Q: The target is a DUF1330 domain-containing protein, with this sequence: MKAYWITRCHVHNADEYAEYVSLAGPAITGHGGKFLVRGGAQVELEGGPYERTVLVEFNSMEEANACYHSVEYKNALAFSENSSNRHVVLVEGVE

The binder is a nanobody, numbered sequentially along its chain, that starts as: QVQLVESGGGLVQAGGSLRLSCAASGNIPRIYTMGWYRQTPGSQRELVATIVMDRRRPAGNTNYVDSVKGRFTISGDNAKNTVYLQMSSLKPEDTAVYYCNLEQFGKETLGEYEYWGQGTQVTVSS

Where does it sit?

A: It covers a helical stretch of the target from A14 to G30, the strand residues V11, R38, E51 and R52, and the loop at G39 to A41. Every structure here is computed, and each effect on binding is a prediction from how the modelled interface scores, not a measurement.

Q: What happens with I to Q at position 31 in CDR1, plus R to S at position 57 in CDR2?

A: The candidate is inferior by the score. Originally, I31 rests against the target's E19 and S22, and R57 forms a salt bridge with E19. The candidate has no reliable placement, and the two mutations' effects cannot be separated.

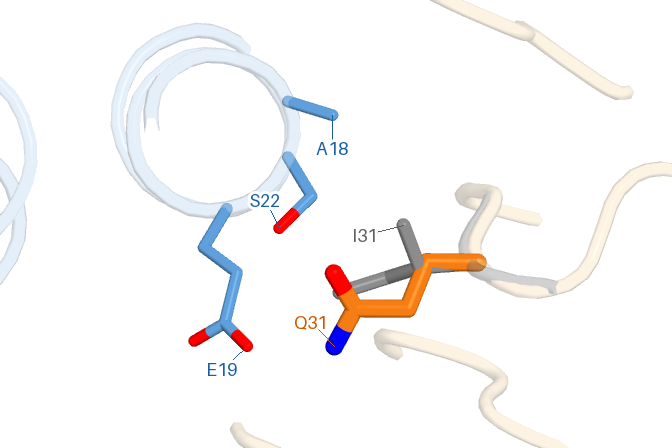
I to Q at position 31, overlaid on the earlier pose near A18, E19 and S22, with the old side chain gray, the new orange and target residues blue. Here and below, any dashes link polar atoms that lie close in one sampled model; a bond that most other predictions lack is treated as absent in the text.

Q: And E to D at position 103 with G to N at position 111, both in CDR3?

A: This pair also scores as inferior. E103 bridges to the target's R38, while G111 grazes R38, G39 and R52. A shorter acid may not reach R38, but the pose is uncertain and either mutation could be responsible.

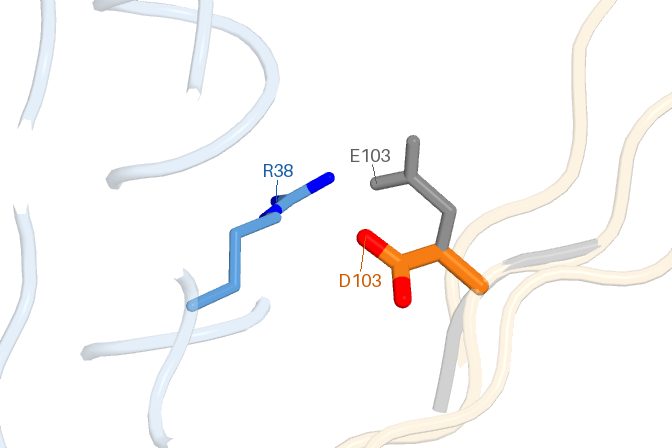
E to D at position 103, overlaid on the earlier pose near target R38.

Q: What about G to R at position 111 alone?

A: It is superior and becomes the current lead. Arginine lies against the target's G39 and G40, probably covering loop surface that glycine cannot. The binder's T33 also gains contact with P26.

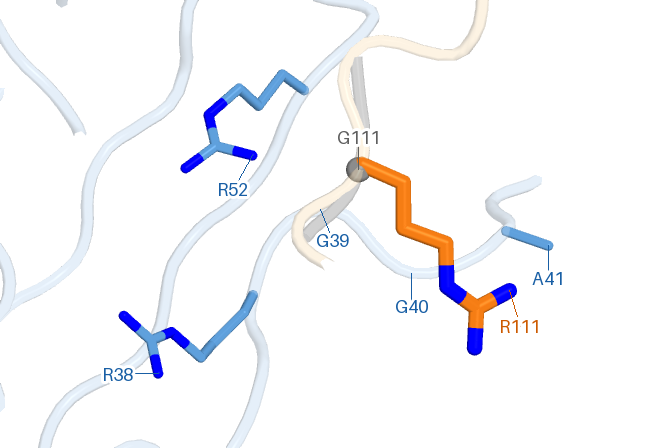
G to R at position 111, with target R38, G39, G40, A41 and R52.

Q: How does I to W at position 31 fare?

A: By the score, it is far inferior to the current lead. I31 fits against the target's A18, E19 and S22, whereas tryptophan yields no dependable pose. Its rings may be too bulky for this helix face.

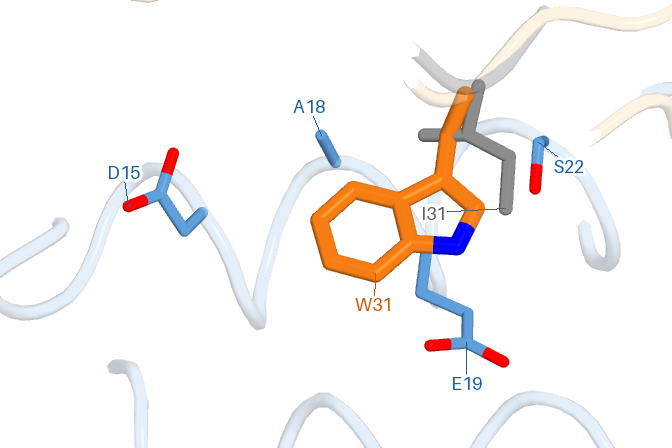
I to W at position 31, with target D15, A18, E19 and S22.

Q: And L to G at position 110, in CDR3?

A: That candidate is inferior. L110 touches the target's V11 and E51, and its backbone hydrogen-bonds to R52. Glycine leaves the placement uncertain, plausibly because it removes the packing and loosens the loop.

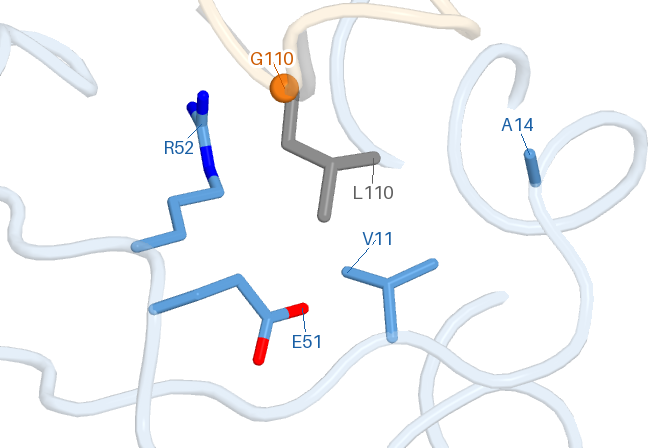
L to G at position 110, with target V11, A14, E51 and R52.

Q: What does E to D at position 112, in CDR3, do?

A: It scores as superior and is carried forward. Aspartate gives up packing against the target's V21 and R52, but keeps salt bridges to R38 and R52 and the backbone hydrogen bond with R38. The shorter acid may hold those arginines with less flexibility.

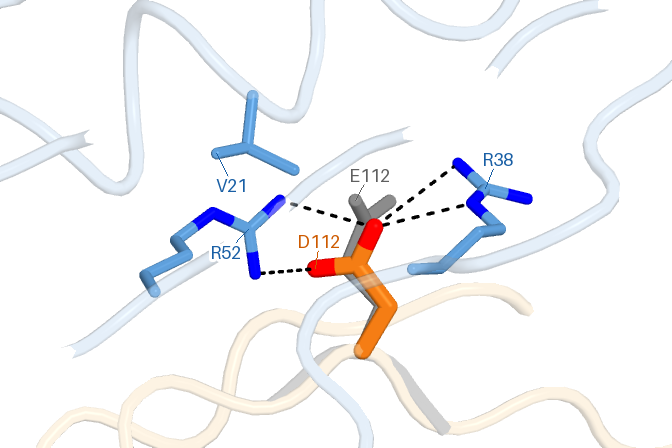
E to D at position 112, with target V21, R38 and R52.

Q: What about F to P at position 105, in CDR3?

A: The result is far inferior. F105 nestles among the target's Y17, A18, V21 and R52, and with proline no convincing pose emerges. Losing the aromatic ring and constraining the backbone could both contribute.

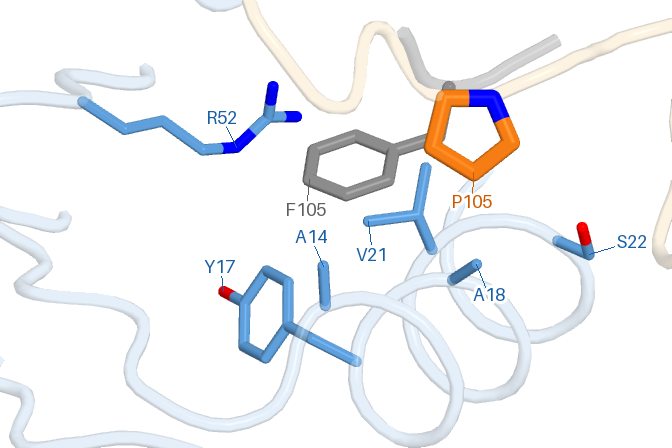
F to P at position 105, with target Y17, A18, V21 and R52 among the residues drawn.

Q: And I to V at position 31 with K to G at position 107, in CDR3?

A: Together they are far inferior by the score. Valine trims the side chain facing the target's A18, E19 and S22, while glycine removes a lysine that touches A14 and pairs with D15. The pose is unresolved, and neither mutation can be singled out.

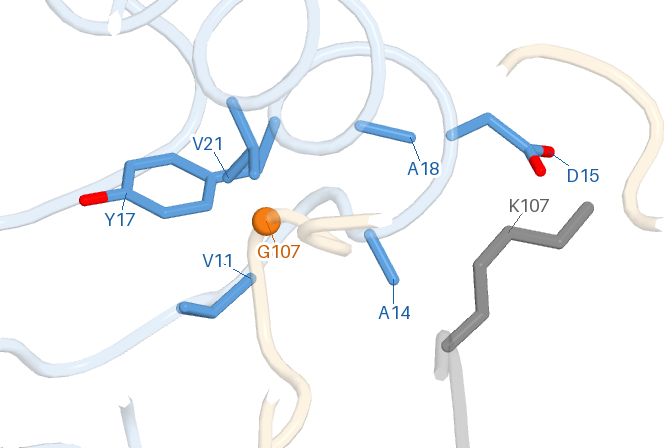
K to G at position 107, overlaid on the earlier pose near target A14, D15 and A18.

Q: What if R goes back to G at position 111?

A: The reversal is inferior. In the current lead, arginine contacts the target's G39 and A41, while glycine only brushes R38, G39 and R52. This supports a real role for the arginine side chain in the model.

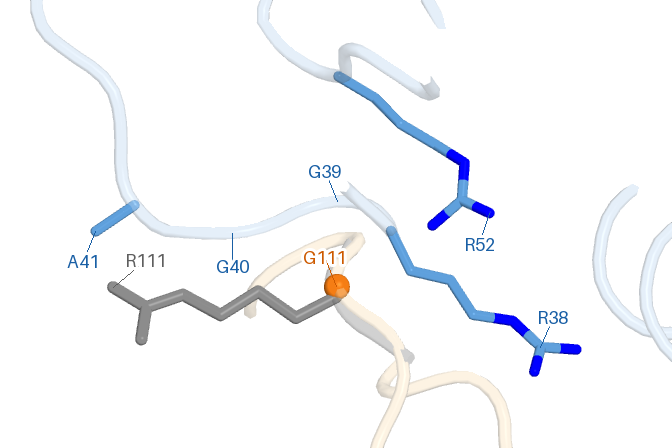
R to G at position 111, with target R38, G39, G40, A41 and R52.

Q: How about R to I at position 57?

A: The score is essentially unchanged, so the current lead stays. The salt bridge to the target's E19 disappears and isoleucine finds no lasting contact, suggesting that this bridge is dispensable.

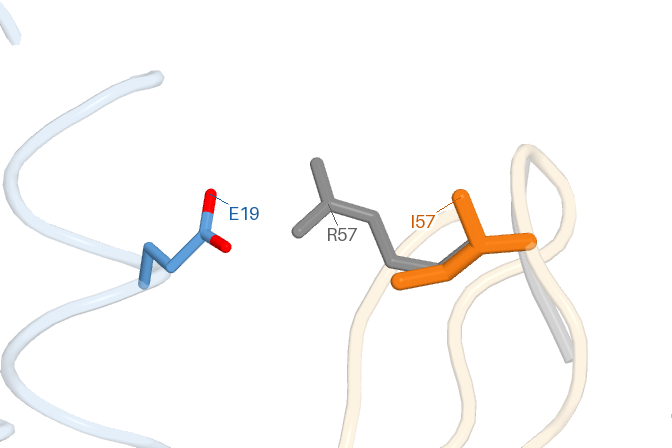
R to I at position 57, with target E19.

Q: And F to L at position 105?

A: Leucine proves inferior. It still meets the target's Y17, A18 and V21 but loses R52. An aromatic ring can lie against arginine's charged end, which may be why hydrophobicity alone falls short.

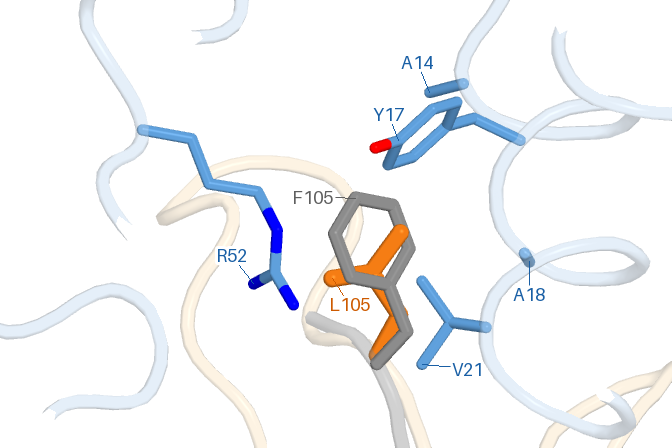
F to L at position 105, with target A14, Y17, A18, V21 and R52.

Q: What about E to D at position 103 with D to W at position 112?

A: This candidate is far inferior. D103 loses the bridge to the target's R38. W112 touches V21 and R38 but forfeits both salt bridges and the backbone hydrogen bond. The binder's T50 and R111 also lose touch with P26 and G39, respectively. Leaving the target's arginines unpaired is a likely cause, though neither mutation is isolated.

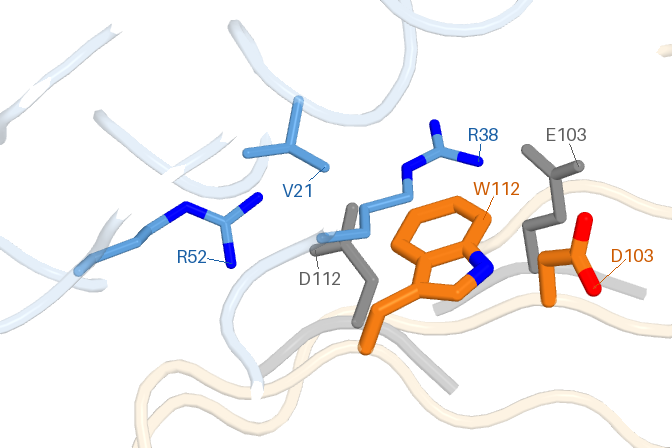
D to W at position 112 and E to D at position 103, with target V21, R38 and R52.

Q: And R to Y at position 56, in CDR2?

A: It scores about level with the current lead and is not kept. Neither side chain holds a consistent contact with the target, so there is probably little to gain or lose.

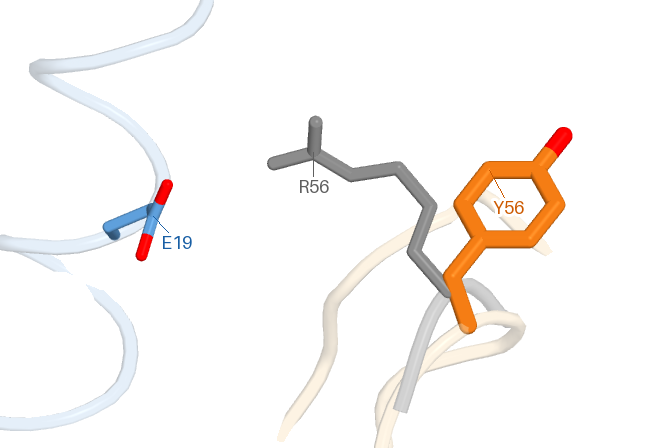
R to Y at position 56, with target E19.

Q: What happens with L to I at position 110?

A: By the score, it is inferior. Isoleucine keeps leucine's contacts and adds packing against the target's R52, but the binder's D112 loses its backbone hydrogen bond with R38. Branching closer to the backbone may shift the loop.

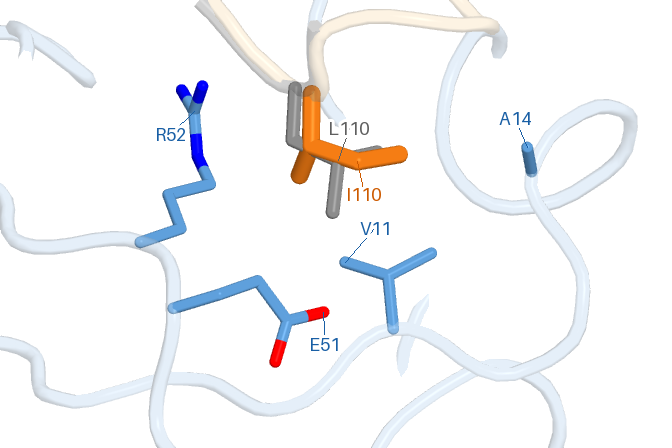
L to I at position 110, with target V11, A14, E51 and R52.

Q: How about T to V at position 33, in CDR1, with R to K at position 57?

A: The pair is superior, and both mutations enter the current lead. Valine trades threonine's hydrogen bond to the target's S22 backbone for nonpolar contact with S22, while still touching P26. K57 only skims E19, and the binder's T50 loses contact with P26. Better packing by valine is plausible, but the credit cannot be divided.

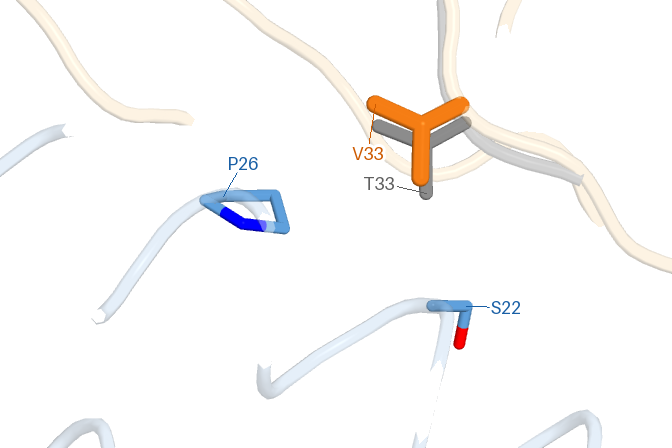
T to V at position 33, with target S22 and P26.

Q: And G to D at position 106, in CDR3?

A: It comes out superior and is retained. Neither residue makes a persistent target contact, so contacts do not explain the gain. Aspartate might restrict the loop's flexibility.

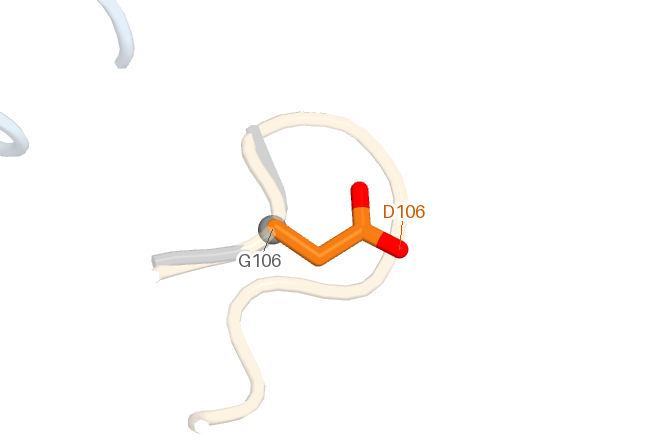
G to D at position 106, with no target residue close enough to be drawn.

Q: What does R to L at position 111 do?

A: It is far inferior. Contact moves from the target's G39 to G40, and the binder's D112 loses its backbone hydrogen bond with R38. Arginine's long, flexible, polar side chain seems to suit this loop better than either leucine or glycine.

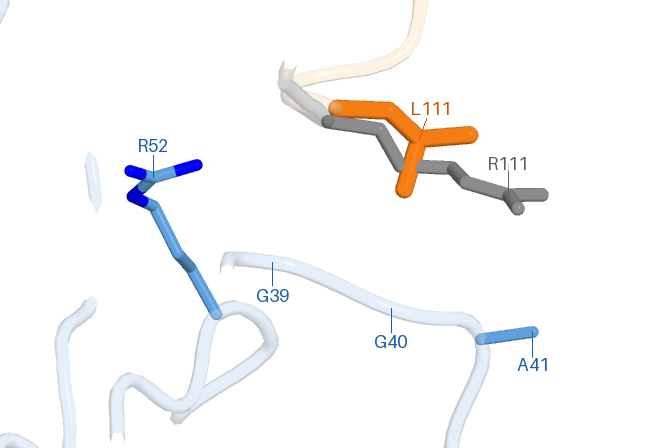
R to L at position 111, with target G39, G40, A41 and R52.

Q: And V to Y at position 52, in CDR2, with L to N at position 110?

A: The score marks this pair as far inferior. Tyrosine adds bulk where valine meets the target's S22, and asparagine puts a polar group where leucine meets V11 and E51. Either could interfere, and no trustworthy pose is available to tell.

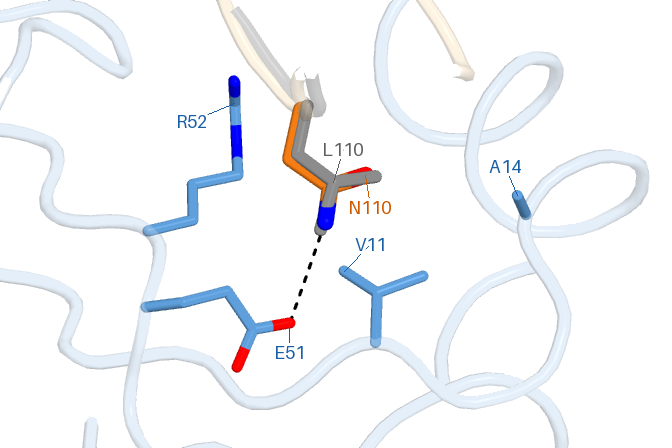
L to N at position 110, with target V11, A14, E51 and R52.

Q: Which design is best overall?

A: It carries T to V at position 33, R to K at position 57, G to D at position 106, G to R at position 111 and E to D at position 112. It is far superior to the start by the score, with moderate confidence in its predicted interface. In this model, K57 does bridge to the target's E19, and T50 again touches P26. Its sequence is: QVQLVESGGGLVQAGGSLRLSCAASGNIPRIYVMGWYRQTPGSQRELVATIVMDRRKPAGNTNYVDSVKGRFTISGDNAKNTVYLQMSSLKPEDTAVYYCNLEQFDKETLRDYEYWGQGTQVTVSS

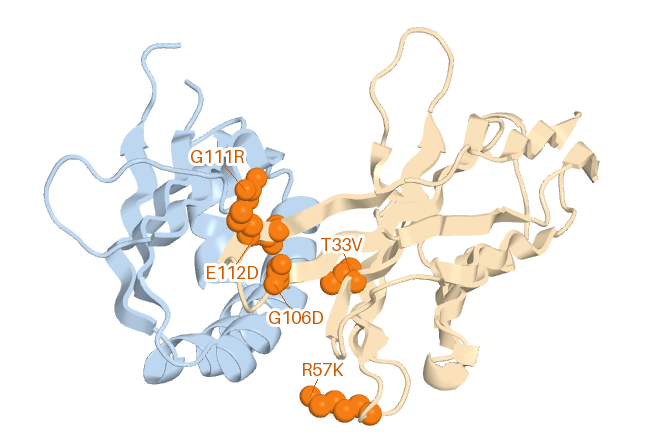
The final complex, with the target pale blue, the binder pale orange and side chains that differ from the start as orange spheres.

Q: What does this target want from a binder?

A: The predictions favor an interface anchored by CDR3. That means aromatic F105 against the target's Y17, A18, V21 and R52, L110 against V11 and E51, R111 beside G39, and the short acid D112 between R38 and R52. They also favor D106, for unclear reasons. The binder's E103 and K107 pair with R38 and D15, though neither is mutated alone.

Along the target's helix, the best design uses compact nonpolar residues, I31, V33 and V52, while positions 56 and 57 appear tolerant. The predictions argue against tryptophan at 31, losing the ring at 105, replacing leucine at 110 or arginine at 111, and mutations that leave the target's R38 and R52 unpaired or break the backbone hydrogen bond with R38.